The nanobody covers a surface of its target, a bacterial N-acetyltransferase domain-containing protein, where an exposed β-strand runs beside an α-helix. Every structure here is predicted, and each change in binding comes from a computer model's assessment of the interface, with nothing measured.

Target sequence: MTFWTAWDGDALLGCGALKSLGADHGEIKSMRTARAHLRKGVPQAVLTVLLNEAERRGYARINLETGSSPAFLPAHALYARNGFARCGPFGDYLPNAFSVFMSKALPVRPAW

Starting nanobody: QVQLVESGGGLVQAGGSLRLSCAASGSDVGINNSGWYRQAPGKQRELVAAIFIYGILIYADSVKGRFTLSRDNAKNTVYLQMNSLKPEDTAVYYCNVTATYEYWGQGTQVTVSS

Predicted starting complex, target first:
């Protein structure tokens, strides 16, 4: 599992991680933004890094789990505009009322 | 037309430092979305450090605290200060700038001897 962190100087703004689920599958994990409503670009910047890395690894699909409450509506919108769609549970996840699962197919790319 | 000119690579002993530079030239390209990738022999190219809109800095966890990305907008140049270098940092380092199009430098070799 690989981590990237986002910063303003020495202040940690957020993070995200990419985990392998198999040869061509990945999961975005540990997407967190500190009280970074003051830094509007942080979640998008981290997500862009994770998606670019997933493509470079040759993943055909990338999945995530996020919260279901109204507080997560901005996260759902972020993922949707980046091409994620709702899906069922994946990997070892079970359905539950507090989780939303999303998935994105990735373009097939030559190795680089 | 944008051109990226990378410099600062070379051979250095473990524990040493290098400073990479990437000067962007050409009409309208800025360096607001820029960074450094590296590719070690037999490995995939990986992001080392990037700067995004609003000045957000992204680091791979493996280099945070040792590498510092900075920019000089007046010179249209992005820098990577690499301290406490390890043999594992040996790679070709590529500058990347994203504007209307994505641009890549030709790469500069960094070799860290044990």

Numbering is sequential along each chain, not by an antibody scheme, and residues are the binder's unless assigned to the target. At the start, Leu57, Tyr59 and Asp61 pair with the target strand through backbone hydrogen bonds, while Leu47 and Phe52 rest on the helix. This design is the first baseline, and edits carry forward only when they improve on the baseline.

In round 1, Ile56Tyr is predicted to weaken binding. This CDR2 isoleucine packs against target Leu13, Gly41 and Val42, and with tyrosine there is no reliable model of the complex. A large ring with a polar tip may fit poorly where a compact aliphatic group sits.

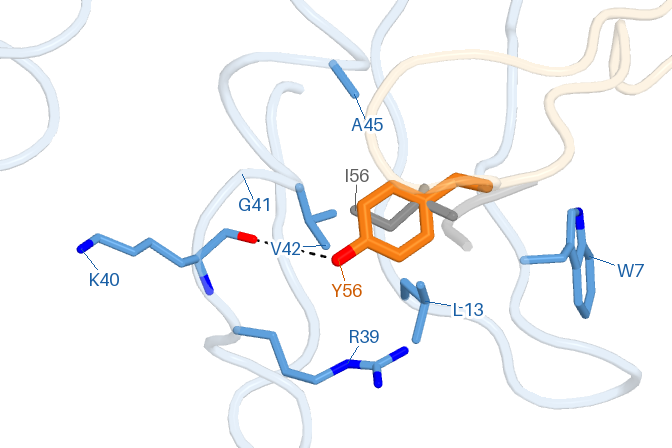
Ile56Tyr near target Leu13, Gly41 and Val42, with the old side chain gray, the new one orange and target residues blue. The close-ups each come from a single predicted structure, whose polar contacts are dashed; the text goes by what most predictions agree on, which may be fewer bonds.

Round 2 makes four CDR2 edits, Phe52Tyr + Gly55Tyr + Ile58Leu + Tyr59Asn, and predicted binding is reduced. In the baseline, Phe52 lies on target Ala45, Thr48 and Val49, Gly55 grazes target Trp7 and Arg39, Ile58 meets target Trp4, Ala6 and Val49, and Tyr59 packs against target Trp7. The variant's placement is uncertain, and no single edit can be blamed.

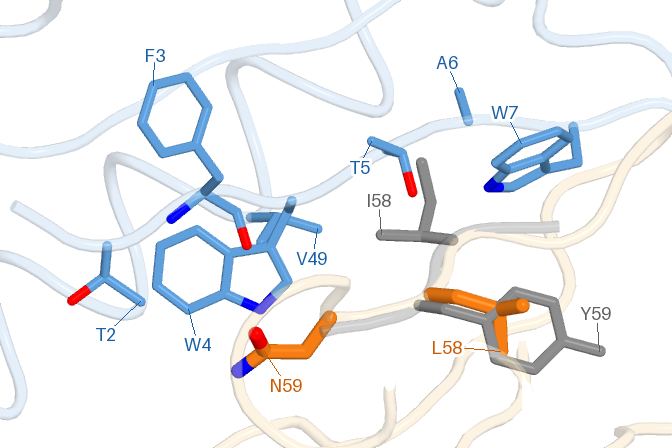
Ile58Leu + Tyr59Asn overlaid on the baseline pose, beside target Trp4, Ala6, Trp7 and Val49.

With Tyr54Phe + Leu57Glu + Ile58Met + Tyr59Met, round 3 is predicted to bind far more weakly. Tyr54 hydrogen-bonds to target Arg39 through a backbone contact, and the other three line the target strand. No dependable pose remains. Putting a charge beside target Trp7 and replacing two shaped side chains with flexible methionines could each contribute.

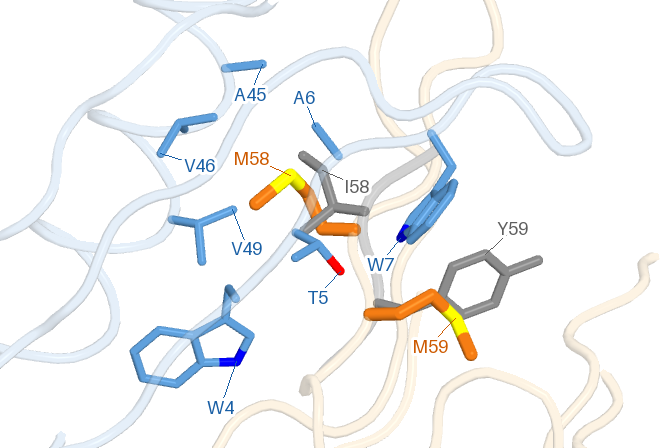
Ile58Met + Tyr59Met beside target Trp4, Ala6, Trp7 and Val49.

Leu57Ile, in round 4, leaves predicted binding essentially unchanged. Isoleucine gives up leucine's packing on target Trp7 but keeps the backbone hydrogen bond to it, which suggests that the main chain matters most here.

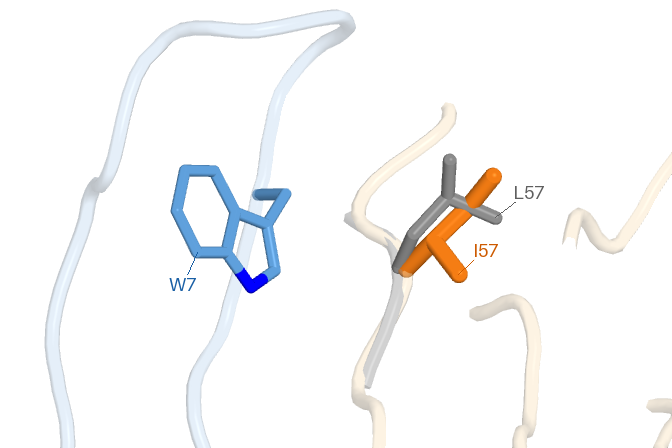
Leu57Ile beside target Trp7.

Round 5 tries Tyr59Glu, which is expected to hurt greatly. Tyrosine pairs its backbone with target Thr5 and lays its ring against target Trp7, whereas the glutamate variant cannot be placed with confidence. Glutamate has the same backbone groups, so the likely cause is the exchange of a broad aromatic surface for a charge.

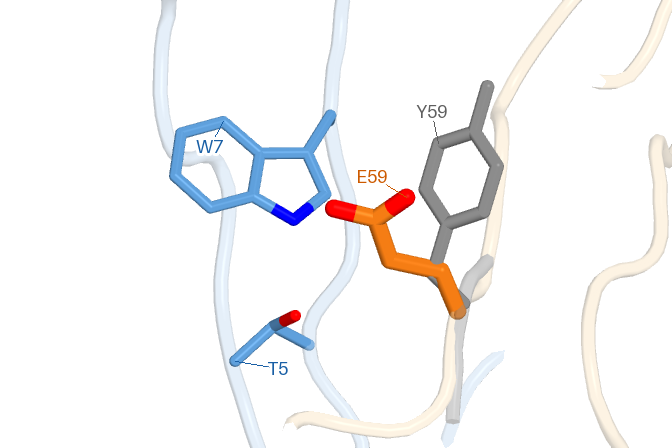
Tyr59Glu beside target Thr5 and Trp7.

In round 6, Ile53Pro is predicted to strengthen binding. Neither residue makes lasting contact with the target from this CDR2 position. Elsewhere, framework Leu47 gains a backbone hydrogen bond to target Trp4, while Ile56 loses its packing on target Leu13 and Leu57 on target Trp7. Proline may favor a useful loop shape, though the contacts do not establish that. The variant becomes the baseline.

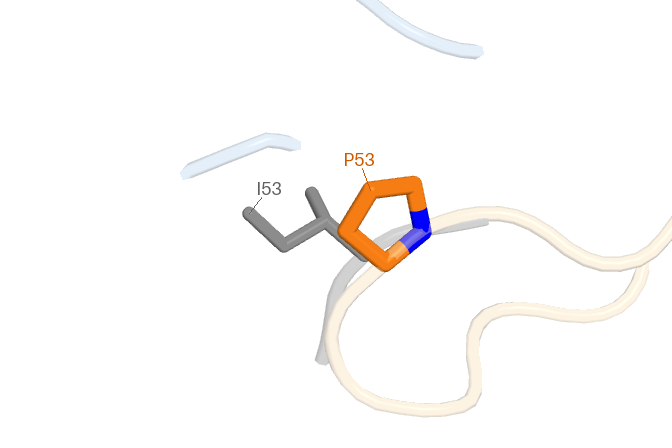
Ile53Pro, with no target residue near enough to draw.

Predicted binding is about the same with Asn33Trp in round 7. The CDR1 asparagine has no stable contact, and tryptophan only brushes target Thr48 and Asn52, perhaps too lightly to count. The edit is not kept.

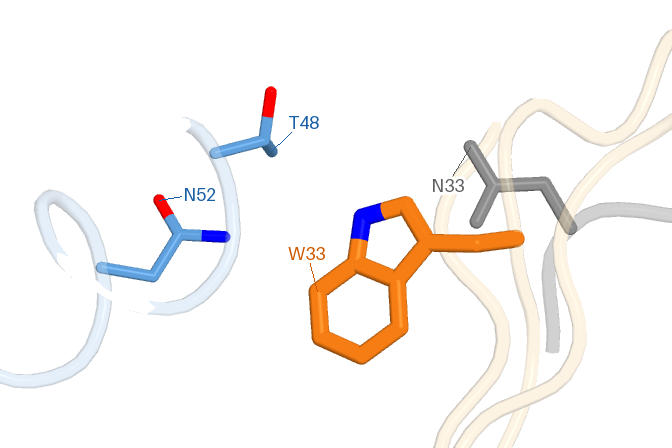
Asn33Trp near target Thr48 and Asn52.

Round 8, Leu57Thr, makes no appreciable difference to predicted binding. The backbone bond to target Trp7 survives, although Leu47 loses its bond to target Trp4. Position 57 appears to accept a small polar residue, but the baseline retains leucine.

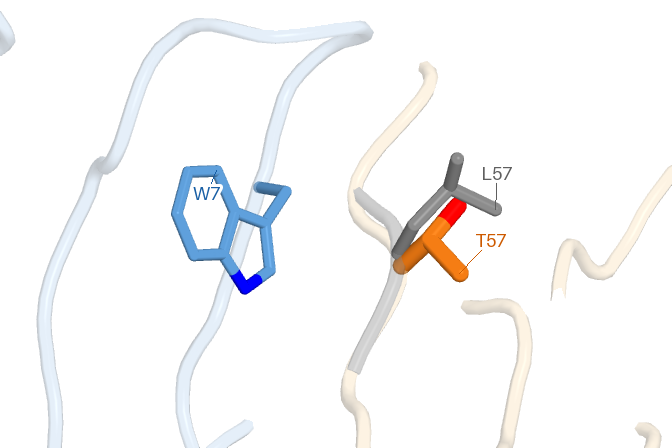
Leu57Thr beside target Trp7.

Gly55Ala + Tyr59Thr + Glu102Ile, in round 9, sharply reduces predicted binding. The edits add a methyl group near target Trp7, remove the ring that packs on it, and take away a CDR3 salt bridge to target Arg56. The model settles on no clear pose. Round 5 makes the loss of Tyr59 a suspect, without isolating it here.

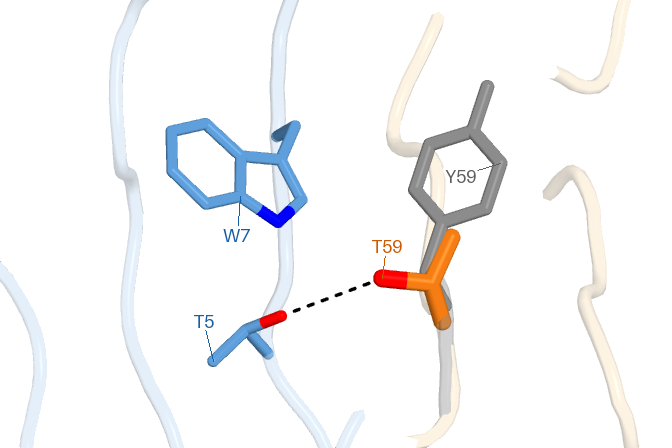
Tyr59Thr beside target Thr5 and Trp7.

Round 10 combines Asn33Trp + Tyr54Ser + Leu57Thr, and the design is predicted to bind more tightly. Trp33 now packs on target Asn52, Ser54 drops the bond to target Arg39, and Thr57 maintains the strand pairing. In the framework, Tyr37 gains hydrogen bonds to target Asn52 and Glu53, and Leu47 packs on that glutamate. Contacts from Leu47 to target Trp4 and from Ile56 to target Gly41 disappear.

The binder seems to settle more closely against the helix. Two of these edits are neutral individually, so the gain may come from Tyr54Ser or from the combination. All three enter the baseline.

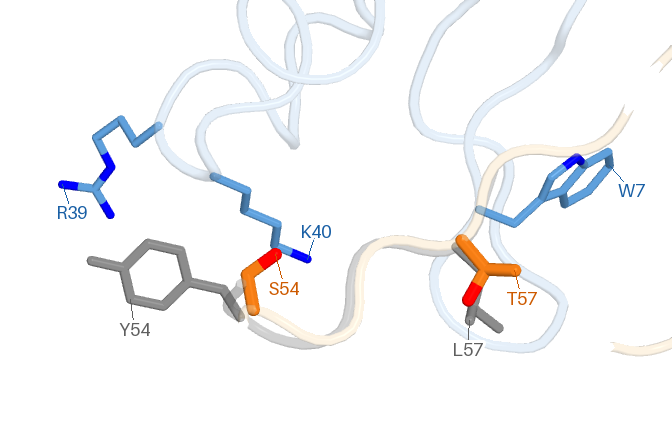
Leu57Thr + Tyr54Ser near target Trp7, Arg39 and Lys40.

In round 11, Thr98Glu leaves predicted binding where it was. This CDR3 position goes from no regular contact to a salt bridge with target Arg56. The cost of pulling water away from both charges may offset their attraction, and the edit is dropped.

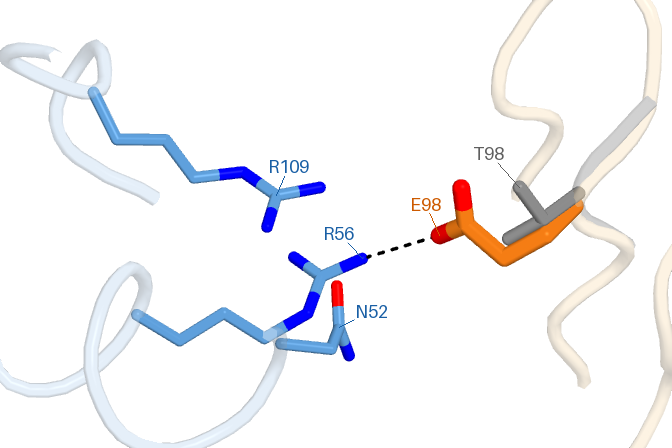
Thr98Glu near target Asn52, Arg56 and Arg109.

Ile31Thr + Asn96Asp + Tyr101Arg + Glu102Ser is expected to help in round 12. None of the new residues, one in CDR1 and three in CDR3, holds a persistent contact. Asn96's faint touch on target Arg56 goes, as do Glu102's salt bridges to target Arg56 and Arg109 and Tyr37's bond to target Glu53.

The gains lie elsewhere: Trp33 packs on target Thr48, Thr57 adds a hydrogen bond to the backbone of target Trp7, and framework Ala60 meets target Trp4. The benefit therefore looks indirect and cannot be assigned to one edit. The baseline takes all four.

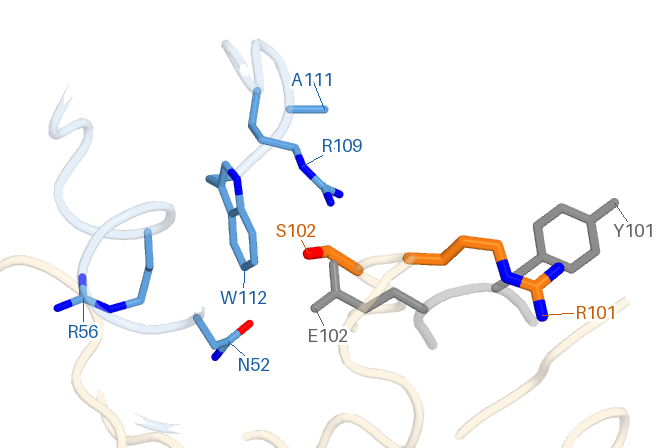
Glu102Ser + Tyr101Arg near target Arg56, Arg109 and Trp112.

Round 13 tests Ile58Leu, and predicted binding is effectively unchanged. Leucine keeps the contacts with target Ala6, Ala45, Val46 and Val49 and loses target Trp4, which Leu47 picks up. Either isomer seems to fill this greasy space between strand and helix, so isoleucine stays.

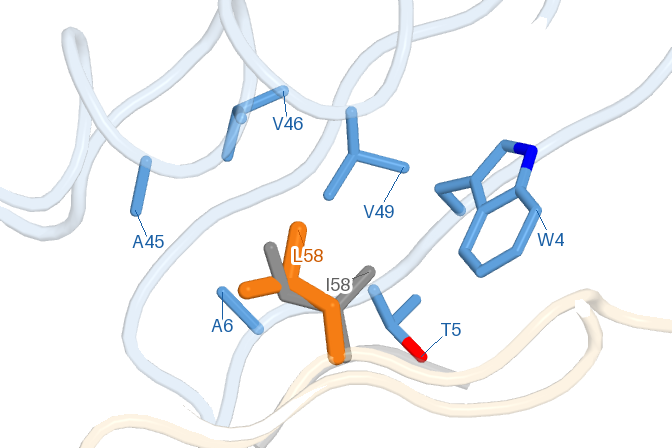
Ile58Leu among target Trp4, Ala6, Ala45, Val46 and Val49.

Gly55Ala, in round 14, is also neutral for predicted binding and is not adopted. Alanine, like glycine, only skims target Trp7. This makes it a less likely cause of the loss in round 9, although the baseline has since changed.

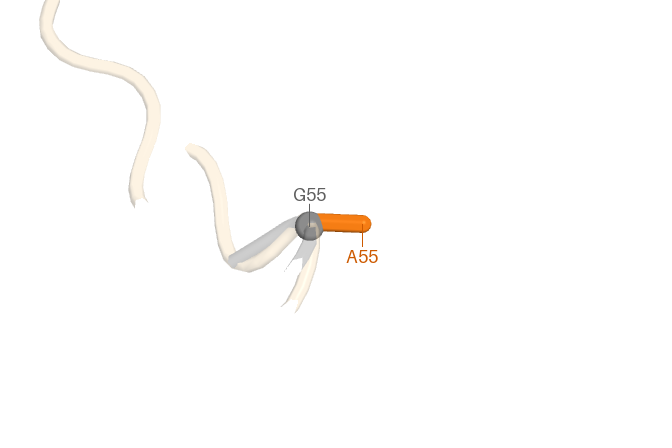
Gly55Ala, with no target residue close enough to show.

In round 15, Ile58Asp is predicted to weaken binding severely. Isoleucine is surrounded by target Trp4, Ala6, Ala45, Val46 and Val49, and aspartate leaves no trustworthy pose. A carboxylate there would probably be buried without a partner while filling less of the space.

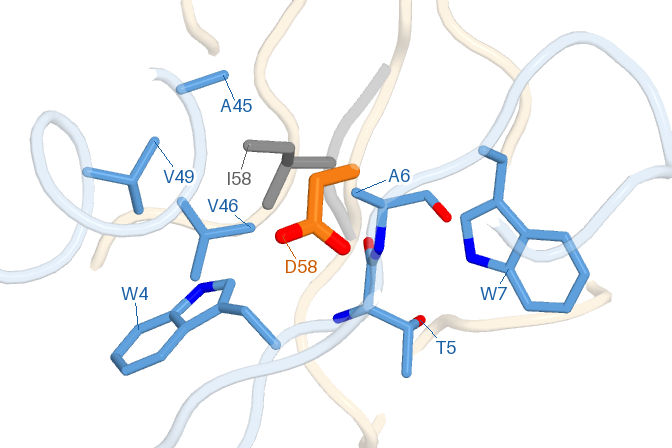
Ile58Asp overlaid on the baseline pose, among target Trp4, Ala6, Ala45, Val46 and Val49.

Round 16 restores three starting residues with Trp33Asn + Thr57Leu + Ser102Glu, and is expected to hurt. Asn33 merely grazes target Thr48, where tryptophan packs on both that residue and target Asn52. Leu57 keeps the strand pairing but lacks threonine's extra hydrogen bond, and Tyr37 loses its bond to target Asn52. Glu102 does not recover its salt bridges.

Arg101 gains packing on target Asn52 and a salt bridge to target Glu55, apparently too little to compensate. Trp33 and Thr57 may matter more in this setting than when first tried, but their effects are not separated.

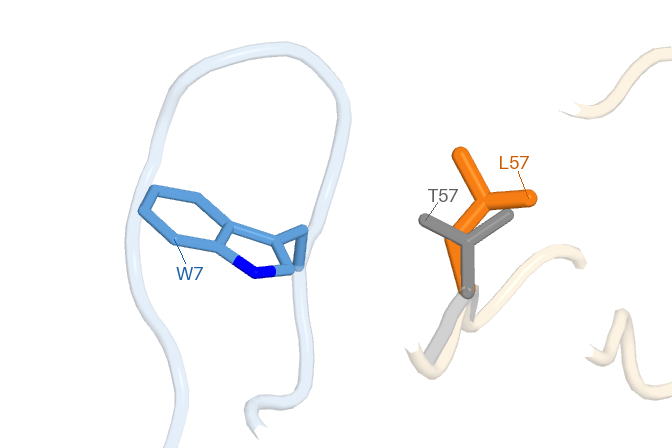
Thr57Leu beside target Trp7.

Predicted binding is greatly reduced in round 17 by Ile56Ser + Ile58Val + Tyr59Ser + Ser102Pro. The first three shrink side chains that cover target Leu13, Val42 and Ala45, the space between strand and helix, and target Trp7, respectively. Proline replaces a serine with no regular contact. The pose becomes unreliable, plausibly because so much nonpolar packing goes at once.

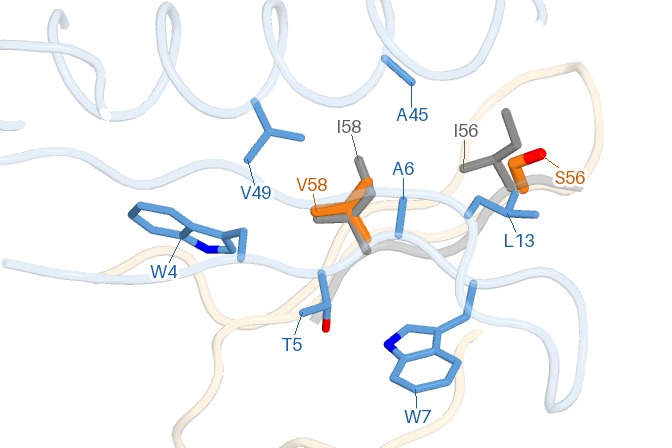
Ile58Val + Ile56Ser near target Trp4, Ala6, Leu13, Ala45 and Val49.

In round 18, Ala50Gly + Thr57Ile + Ile58Thr + Tyr59Asn is predicted to bind much more weakly. Ala50 in CDR2 lightly touches target Val49, and isoleucine at 57 cannot supply a side-chain hydrogen bond to target Trp7. Small polar residues at 58 and 59 are the likelier trouble, given rounds 5 and 15, but with no credible pose this remains an inference.

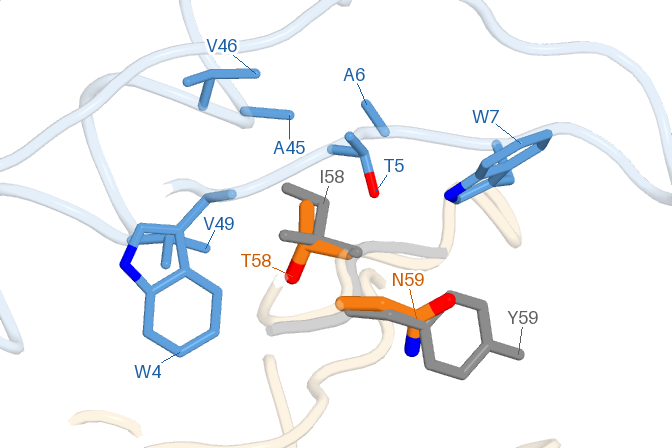
Ile58Thr + Tyr59Asn beside target Trp4, Ala6, Trp7 and Val49.

The best design is the round 12 baseline, carrying Ile31Thr + Asn33Trp + Ile53Pro + Tyr54Ser + Leu57Thr + Asn96Asp + Tyr101Arg + Glu102Ser. It is predicted to bind far more tightly than the start, with a confidently modelled interface.

Final nanobody: QVQLVESGGGLVQAGGSLRLSCAASGSDVGTNWSGWYRQAPGKQRELVAAIFPSGITIYADSVKGRFTLSRDNAKNTVYLQMNSLKPEDTAVYYCDVTATRSYWGQGTQVTVSS

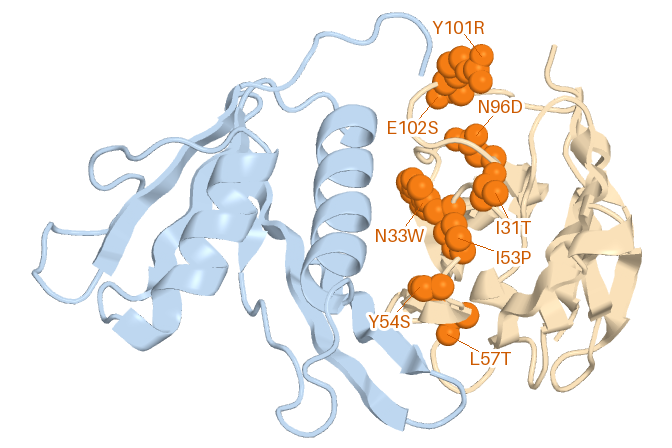
The final complex, with the target pale blue, the binder pale orange and side chains that differ from the start as orange spheres.

Against this target, the predictions favor backbone pairing from positions 57, 59 and 61 to target Trp7, Thr5 and Phe3, supported by nonpolar side chains. They favor isoleucine or leucine at 58, tyrosine at 59 against target Trp7, and isoleucine over tyrosine at 56. Position 57 is more permissive, with threonine offering an extra hydrogen bond. Along the helix, the preferred design uses Trp33, Tyr37, Leu47 and Phe52 to cover target residues from Ala45 to Arg56, while proline at 53 appears to help without direct contact.

The predictions argue against acidic residues at 58 or 59, and every variant that replaces Tyr59 fares worse, though only glutamate is tested alone. Salt bridges from CDR3 to the target's arginines appear dispensable, so preserving the strand pairing and the packing around it comes first.